The binder, an antibody Fv, covers a loop-rich surface on an RNA-binding protein from Gammaproteobacteria. One loop carries glycine, serine and aspartate, while a second, proline-bearing loop leads into a helix with exposed valines.

Target sequence: MVIMLFNVPADASVDELRDFLAGHGMSDASDLELVPGDGSQPAATFRLPVSASVAETVAEHLKGKVWREHVLGAQALLMTSH

Starting design: VH: QVQLQQSGPGLVKPSQTLSLTCTVAGGSVSSRYAYWSWIRQPAGKGLEWIGRIFYSRSTNYNPSLKSRVTISVDTSKNQFSLRLSSVTAEDTAVYYCARGTRSTSGTPKAMDVWGKGTTVTVSS VL: AIRMTQSPSSLSASVGDRVTITCQASQDLAVDLNWYQQKPGKAPKLLIYVLETLHTGVPSRFSGSGFGTDFTFTISSLQPEDIATYYCQQDNYHSSTFGQGTKLEIK

Co-folded model of the target and the binder:
């Protein structure tokens, strides 16, 4: 399952994202990617080997967390393939 | 497939240093996605994590043992080792080595490969 | 240091029973929880990692659930070969901690 983070620090690195996720109980997150976007709201994505239900719970858990003075949004992305 | 082969003495005298070695077969101790752990279990008791070493040589140790523990890697022999100094009878246990993984791009795994264990007795 | 408390410490059940073991962490682990099985005289064996994911070759009667600080391990229909001690484990980048174990016996 893929989870998207919103409002990440604009200068964050993949290694910083990995450390943040590991510190919040997602040490097995993979495929970490920073998405700079058009500059309106920096985002990131990562994958967890969990069910859609658990991914939604992870997203709710991450909403409102503070990372380097940024209040995060989060959303579990719907599976698009069968 | 990775296998772990343990070696080291089964009897150690009090105040000496316990030294155990784990040889990695079918893989590399230098794998960047692996970490190498030591765990012990006194007879009839639960598992106690001792520590681990990463590919980077960074280590983590159980705070209750940290002053006495050193974990190291020997790449030329494809091995990792435990040294536990100043042993007492309380260090008598079965000692296990184990591999774990953390990956940004692969299937993540916990400690999925374990050695068979080495019984260590601390006695005069 | 994160403390892991398992309940019960031991239990007895009949073949075919649903068995439930709980694990409570002293701080939020989110999904960073694993389960191991240890049979007498053997090394521990990984059953479940990242909360709910079965390790390769583990029968589907085993499952994990929970989130955060409260976790559950379930055997849907107990088999004779499931006699073992079961451990939960947290594993963050600073340290790792096992629960004290739950010894499971067949009536």
């Amino acid at each position: 399952m893929v989870i998207m983070l919103f409002n990440v620090p604009a200068d964050a690195s993949v290694d910083e994202l990995r450390d943040f996720l590991a510190g919040h109980g997602m040490s097995d997150a993979s495929d970490l990617e920073l998405v700079p976007g058009d500059g309106s709201q920096p985002a990131a994505t990562f994958r967890l080997p969990v069910s859609a239900s658990v991914a939604e719970t992870v997203a709710e858990h991450l909403k409102g967390k503070v990372w380097r003075e940024h209040v995060l949004g989060a959303q579990a992305l719907l599976m698009t393939s069968h | 497939q990775v296998q772990l082969q343990q070696s080291g003495p089964g009897l150690v005298k009090p105040s000496q240093t316990l030294s155990l070695t784990c040889t990695v077969a079918g893989g590399s101790v230098s794998s960047r996605y692996a970490y190498w752990s030591w765990i012990r279990q006194p007879a009839g008791k639960g598992l106690e994590w001792i520590g681990r070493i990463f590919y980077s040589r960074s280590t983590n140790y159980n705070p209750s043992l940290k002053s006495r523990v050193t974990i190291s890697v020997d790449t030329s022999k494809n091995q990792f080792s435990l040294r536990l100094s100043s042993v007492t009878a309380e260090d008598t246990a079965v000692y296990y080595c184990a591999r774990g993984t953390r990956s940004t791009s692969g299937t993540p795994k916990a400690m999925d490969v374990w050695g068979k264990g080495t019984t260590v007795t601390v006695s005069s | 240091a994160i403390r892991m408390t398992q309940s019960p410490s031991s239990l007895s059940a009949s073949v075919g029973d649903r068995v439930t073991i709980t694990c409570q962490a002293s701080q939020d682990l989110a999904v960073d929880l694993n389960w191991y099985q240890q049979k007498p005289g053997k090394a521990p064996k990984l059953l479940i990692y990242v909360l709910e994911t079965l390790h390769t070759g583990v029968p589907s009667r085993f499952s994990g659930s929970g989130f955060g600080t409260d976790f559950t391990f379930t055997i849907s229909s107990l088999q004779p070969e499931d006699i073992a001690t079961y451990y939960c484990q947290q594993d963050n980048y600073h340290s790792s901690t096992f629960g004290q174990g739950t010894k499971l016996e067949i009536k």

Binder residues carry H: for the heavy chain or L: for the light, numbered sequentially along each chain; unprefixed residues belong to the target. The effect of each edit is inferred from modelling, so structures and outcomes alike are computed rather than measured. Each variant is built on, and compared with, the incumbent, the best design so far.

## Lysine in CDR-H3

H:p.Ala110Lys replaces an alanine with no steady target contact. The variant scores above the starting design and becomes the incumbent. The lysine packs against Asp28 and forms a salt bridge with it, so the gain probably comes from reaching a negative charge that alanine cannot.

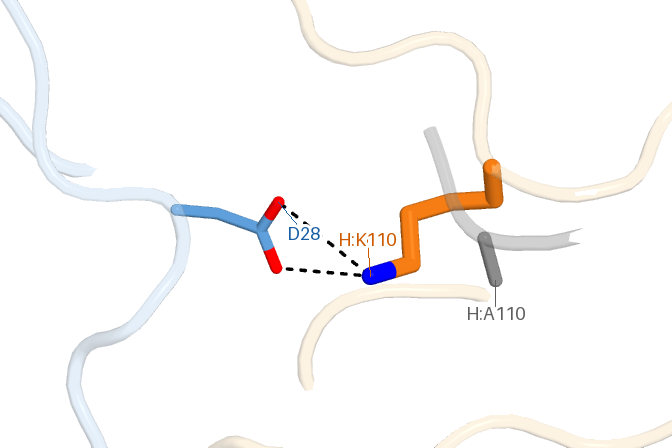
H:p.Ala110Lys beside Asp28, with the old side chain gray, the new one orange and target residues blue. The close-ups each come from a single predicted structure, whose polar contacts are dashed; a bond that most other predictions lack is treated as absent in the text.

## Two CDR-L1 positions

In L:p.Asp28Ile + L:p.Val31Thr, the aspartate only grazes His61, whereas the valine packs on Met26 and hydrogen-bonds to Gly25, backbone to backbone. This is a far poorer predicted binder. Threonine adds a bond to Gly25 but loses the Met26 packing, while isoleucine remains peripheral. A hydroxyl may suit this greasy spot badly, though neither edit is isolated.

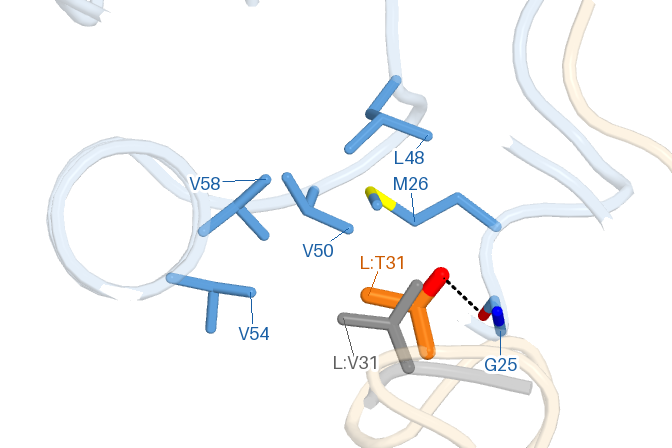
L:p.Val31Thr near Gly25, Met26 and Leu48.

## Along CDR-L2

L:p.Thr53Val + L:p.His55Gln changes a threonine bonded to the Pro49 backbone and a histidine with no steady contact. The variant scores above the incumbent, and both edits are kept. Valine packs on Pro49, glutamine stays clear of the target, and the H:Lys110 salt bridge drops out. Nonpolar contact with the proline ring plausibly helps, but either edit could contribute.

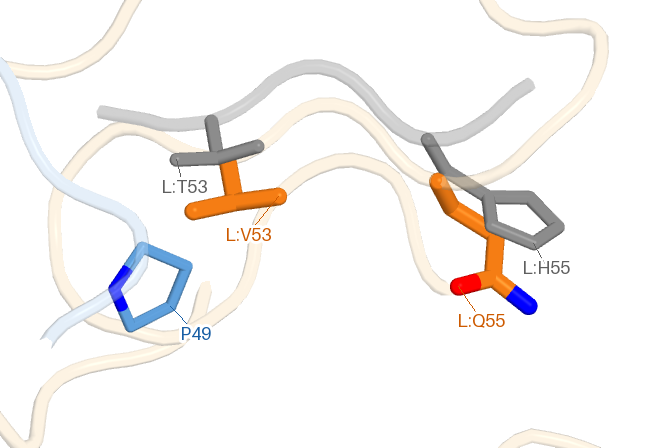
L:p.Thr53Val + L:p.His55Gln, with Pro49.

## Isoleucine in two loops

L:p.Ala30Ile + L:p.Glu52Ile alters an alanine resting on Gly25 and a glutamate that hydrogen-bonds to Ser51, including its backbone, and packs on Val50 and Val54. The result scores far below the incumbent, and the binder cannot be placed reliably. Isoleucine cannot make the glutamate's side-chain bonds and may crowd Gly25.

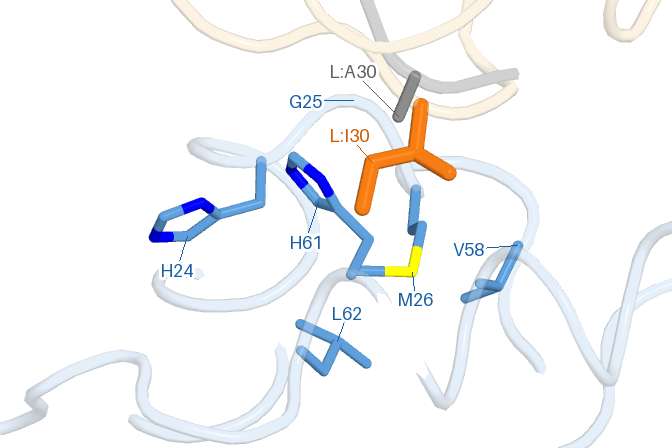
L:p.Ala30Ile near His24, Gly25 and Val58.

## Histidine and serine

H:p.Thr107His + L:p.Asp28Ser replaces a threonine packed on Ser27 and the aspartate skirting His61. Predicted binding is much poorer. Histidine only brushes Ala22 and Ser27, and serine hardly reaches His61. The lost packing may matter, but the edits cannot be separated.

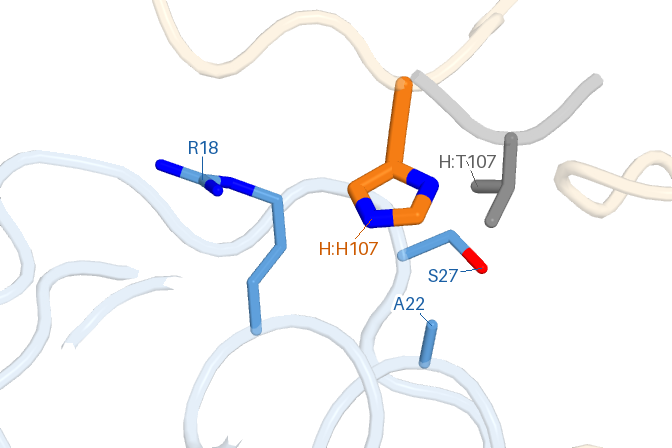
H:p.Thr107His near Arg18, Ala22 and Ser27.

## Two light-chain leucines

L:p.Leu29Ala + L:p.Leu51Trp changes one leucine in faint contact with Gly25 and another lying against Val54. The variant falls far below the incumbent, with no dependable binding arrangement. Tryptophan may be too bulky beside the helix, or alanine may leave CDR-L1 undersupported.

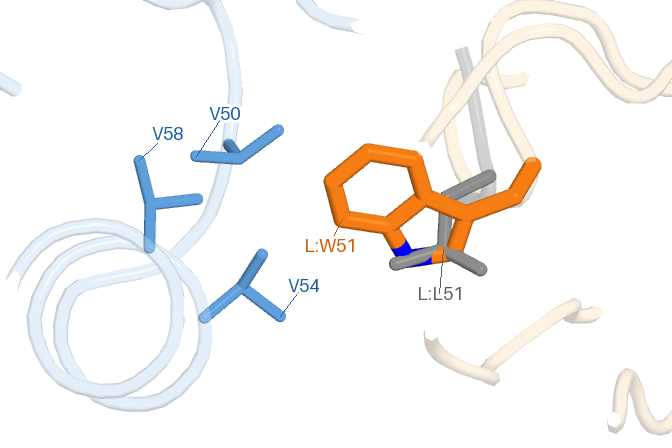
L:p.Leu51Trp, laid onto the incumbent's pose, with Val50, Val54 and Val58.

## Two added hydroxyls

L:p.Asp28Tyr + L:p.Val50Thr edits the aspartate near His61 and a valine packed against the target's Asp28. It makes a far poorer predicted binder. Yet tyrosine packs on and bonds to His61, while threonine bonds to Asp28 and touches Pro49. Elsewhere, L:Glu52 loses Val54, and L:Phe67 trades His61 for Val54. The new bonds do not explain the drop; disturbed helix packing might.

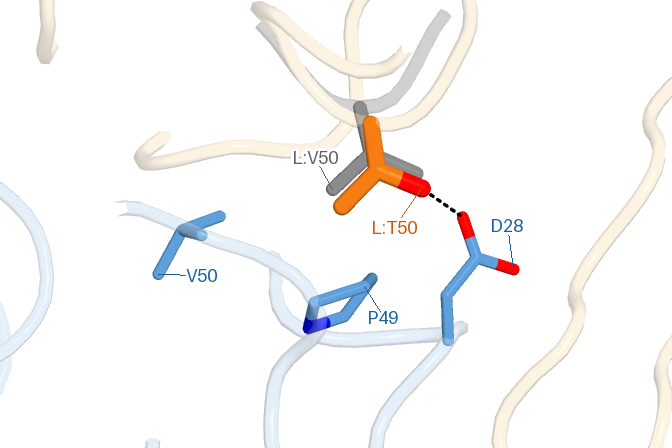
L:p.Val50Thr with Asp28, Pro49 and Val50.

## One methyl group in CDR-H3

H:p.Thr104Ser trims a residue that lightly touches Arg18, Ala29 and Ser30. The variant scores about level with the incumbent and is not adopted. Serine bonds to the Ala29 backbone and packs on Ser30 without evident benefit, suggesting a tolerant position.

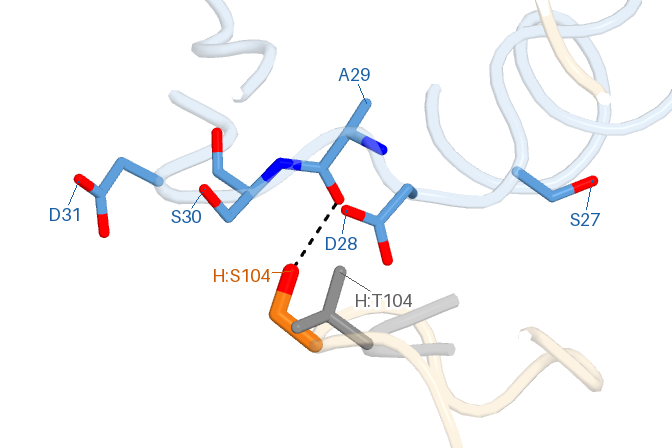
H:p.Thr104Ser beside Ala29, Ser30 and Asp31.

## The CDR-L2 glutamate

L:p.Glu52Leu replaces only the glutamate that bonds to Ser51 and packs on Val50 and Val54. It scores far below the incumbent, and no convincing complex emerges. Leucine could supply nonpolar packing but no side-chain hydrogen bonds, so the carboxylate appears to be an anchor. Its loss could also account for the earlier isoleucine result.

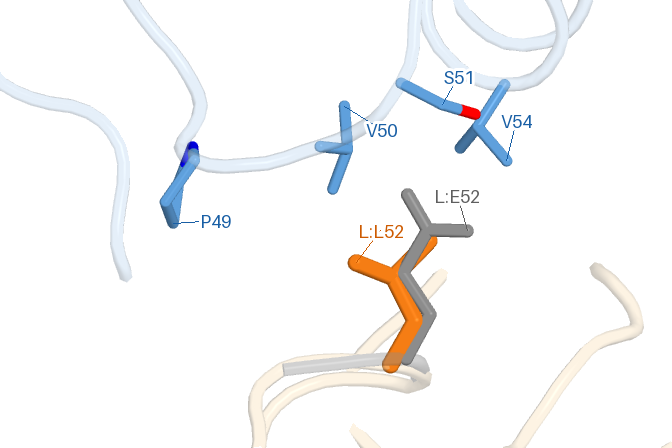
L:p.Glu52Leu, laid onto the incumbent's pose, with Val50, Ser51 and Val54.

## Serine with leucine

H:p.Thr104Ser + L:p.Asp32Leu revisits the lightly engaged threonine and replaces an aspartate that packs on and hydrogen-bonds to both Gly25 and Ser27. The pair is a much poorer predicted binder, with uncertain placement. Since the serine edit is neutral alone, the leucine is the likely cause: its side chain cannot bond to Ser27.

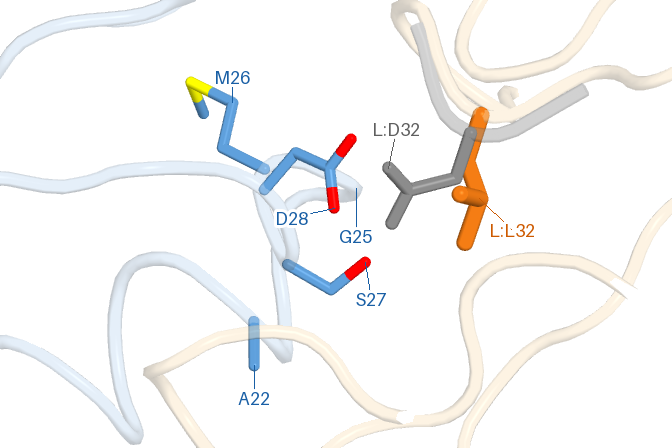
L:p.Asp32Leu near Gly25, Met26 and Ser27.

## Both CDR-L1 aspartates

L:p.Asp28Ser + L:p.Asp32Trp removes the aspartate beside His61 and the one holding Gly25 and Ser27. The variant scores far below the incumbent. The binder sits differently, with serine bonded to the His24 backbone and tryptophan against Pro49 and Val50. A large ring probably cannot stand in for the compact polar contact.

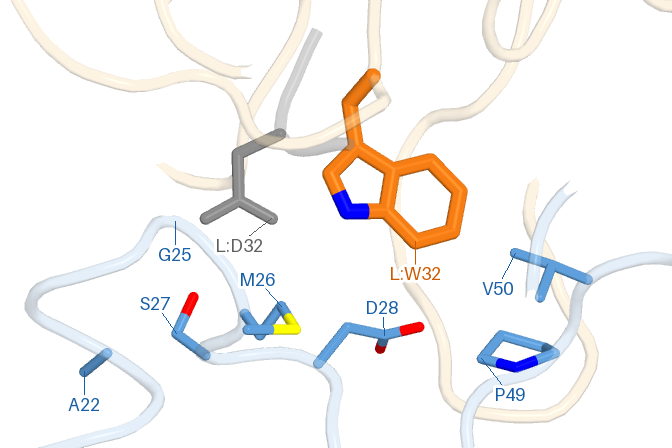
L:p.Asp32Trp with Gly25, Ser27, Pro49 and Val50.

## Serines in the third loops

H:p.Ser103Leu + L:p.Ser96Ala changes a serine bonded to the Ser27 backbone and another with no steady contact. This better predicted binder becomes the incumbent. Leucine packs on Asp28 and Pro49, and its backbone bonds to Asp28. H:Arg102 gains Ser27 packing and an Asp28 salt bridge, and H:Ser105 bonds to Asp31. A better-seated CDR-H3 seems responsible, although the alanine, still away from the target, could help indirectly.

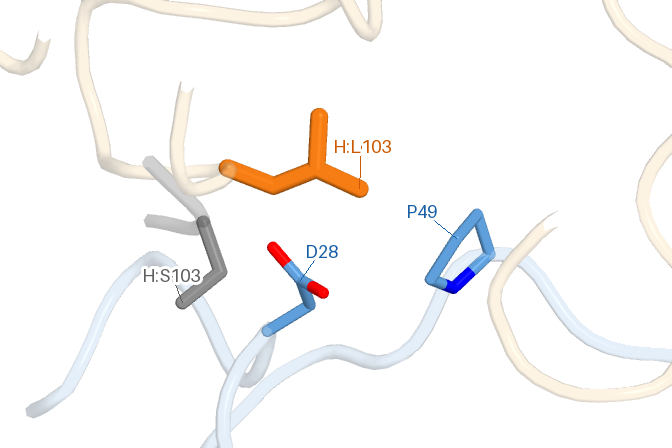
H:p.Ser103Leu with Asp28 and Pro49, the old binder laid onto the new pose.

## Arginine and glycine

H:p.Ser105Arg + L:p.Asp28Gly replaces the serine bonded to Asp31 and the aspartate grazing His61. The outcome lies far below the incumbent. Despite its complementary charge, arginine merely brushes Ser30 and Asp31; glycine makes no steady contact. The H:Arg102 salt bridge, H:Leu103 backbone bond and L:Tyr93 packing on Ser27 disappear, suggesting that either edit may unsettle neighbouring loops.

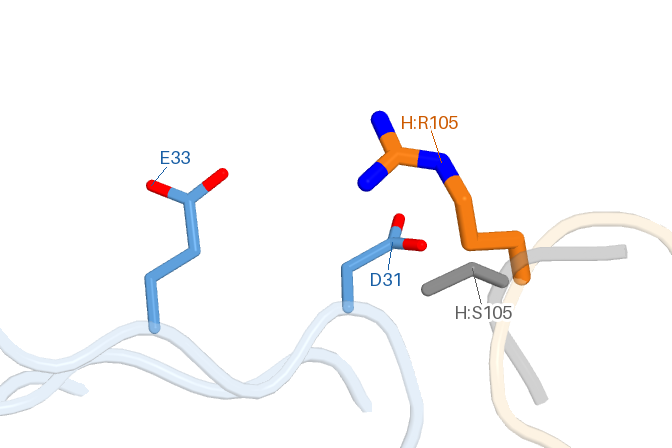
H:p.Ser105Arg near Asp31 and Glu33.

## Proline with leucine

H:p.Leu103Pro + L:p.Ala30Leu alters the leucine on Asp28 and Pro49 and the alanine on Gly25. Predicted binding is far poorer. The new leucine spreads across His24, Gly25, Met26, Val58 and His61, but proline scarcely reaches Ser30, H:Arg102 leaves Ser27 and H:Ser105 loses its Asp31 bond. Proline lacks an amide hydrogen and restricts the backbone, which may unseat CDR-H3.

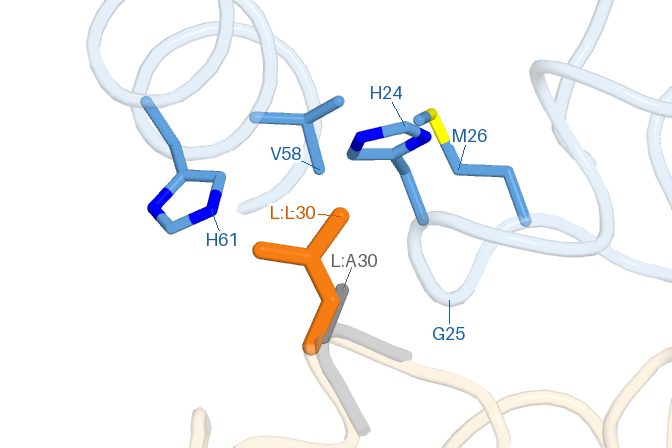
L:p.Ala30Leu among His24, Gly25, Met26, Val58 and His61.

## Two added charges

L:p.Ala30Asp + L:p.Asn92Lys changes the alanine against Gly25 and an asparagine barely reaching Ser27. The variant scores far below the incumbent and has no trustworthy modelled position. Burying a charge against Gly25 could be costly, but the lysine's share is unknown.

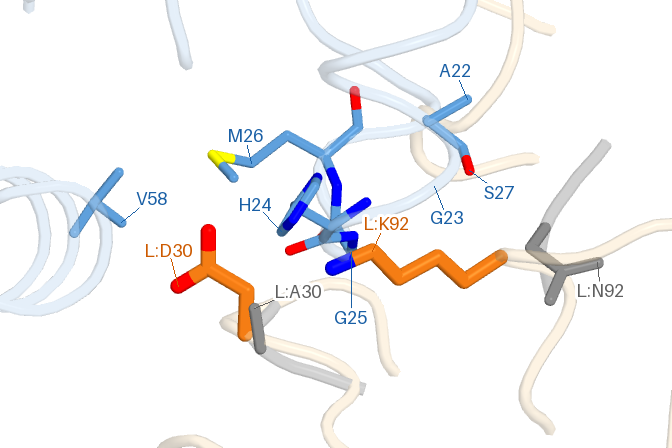
L:p.Ala30Asp + L:p.Asn92Lys, laid onto the incumbent's pose, near Gly25 and Ser27.

## Proline with serine

H:p.Leu103Pro + L:p.Asp32Ser replaces the leucine on Asp28 and Pro49 and the aspartate spanning Gly25 to Ser27. This is a much poorer predicted binder. Proline only skims Ser27 and Asp28, and serine bonds just to the Gly25 backbone. H:Arg102 loses its packing and salt bridge, and L:Val31 its Gly25 bond, so both chains seem to loosen their hold on this loop.

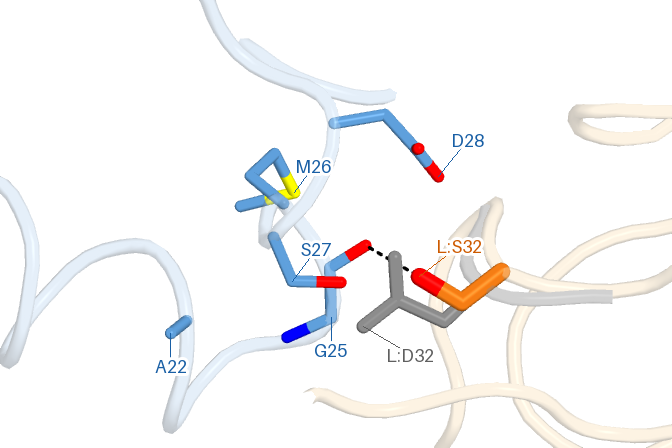
L:p.Asp32Ser near Gly25, Met26 and Ser27.

## Threonines in CDR-L1

L:p.Leu29Thr + L:p.Val31Thr edits the leucine grazing Gly25 and the valine that bonds to Gly25 and packs on Met26 and Leu48. The variant scores far below the incumbent. L:Thr29 stays marginal, while L:Thr31 adds a Gly25 bond and keeps Met26 but loses Leu48. H:Pro108 gains contact with Asp28, but H:Arg102 and H:Leu103 both lose contacts. Lost nonpolar packing again accompanies threonine at L:31, though it is never tried alone.

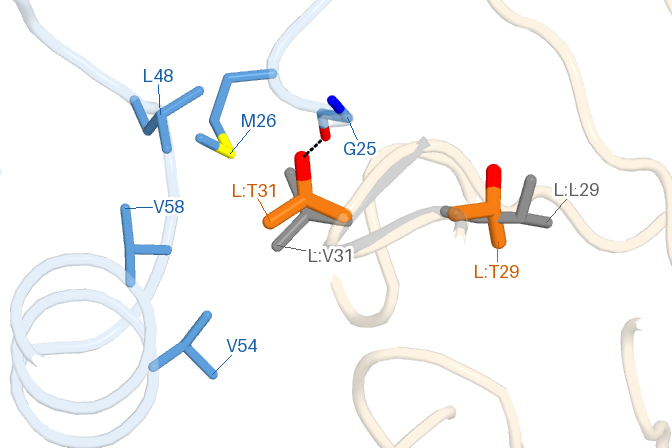
L:p.Leu29Thr + L:p.Val31Thr near Gly25, Met26 and Leu48.

## What the target asks of a binder

The best design carries H:p.Ser103Leu + H:p.Ala110Lys + L:p.Thr53Val + L:p.His55Gln + L:p.Ser96Ala. It is a far better predicted binder than the start, with a confidently modelled interface.

Final design: VH: QVQLQQSGPGLVKPSQTLSLTCTVAGGSVSSRYAYWSWIRQPAGKGLEWIGRIFYSRSTNYNPSLKSRVTISVDTSKNQFSLRLSSVTAEDTAVYYCARGTRLTSGTPKKMDVWGKGTTVTVSS VL: AIRMTQSPSSLSASVGDRVTITCQASQDLAVDLNWYQQKPGKAPKLLIYVLEVLQTGVPSRFSGSGFGTDFTFTISSLQPEDIATYYCQQDNYHSATFGQGTKLEIK

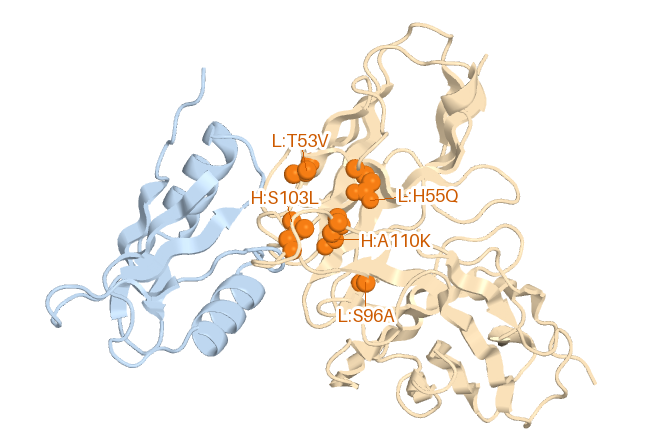
The final complex, with the target pale blue, the binder pale orange and side chains that differ from the start as orange spheres.

The predictions favor positive charge around the target's Asp28, where H:Arg102 and H:Lys110 both form salt bridges in the final model. They favor moderate nonpolar side chains on Pro49 (H:Leu103, L:Val50, L:Val53), on Met26 and Leu48 (L:Val31), and along the helix (L:Leu51, L:Phe67). The best-supported polar anchors are L:Glu52 at Ser51 and L:Asp32 at Gly25 to Ser27. Small residues appear to suit L:30, against Gly25, and H:105, beside Asp31.

The predictions argue most clearly against hydrophobic replacements for the two acidic anchors. Paired edits also caution against proline at H:103, threonine at L:31, bulk or charge at L:30, and replacing L:Asp28, whose faint contact does not explain why every variant changing it scores poorly. Extra hydrogen bonds or broader packing are not favored when they come at the cost of established contacts.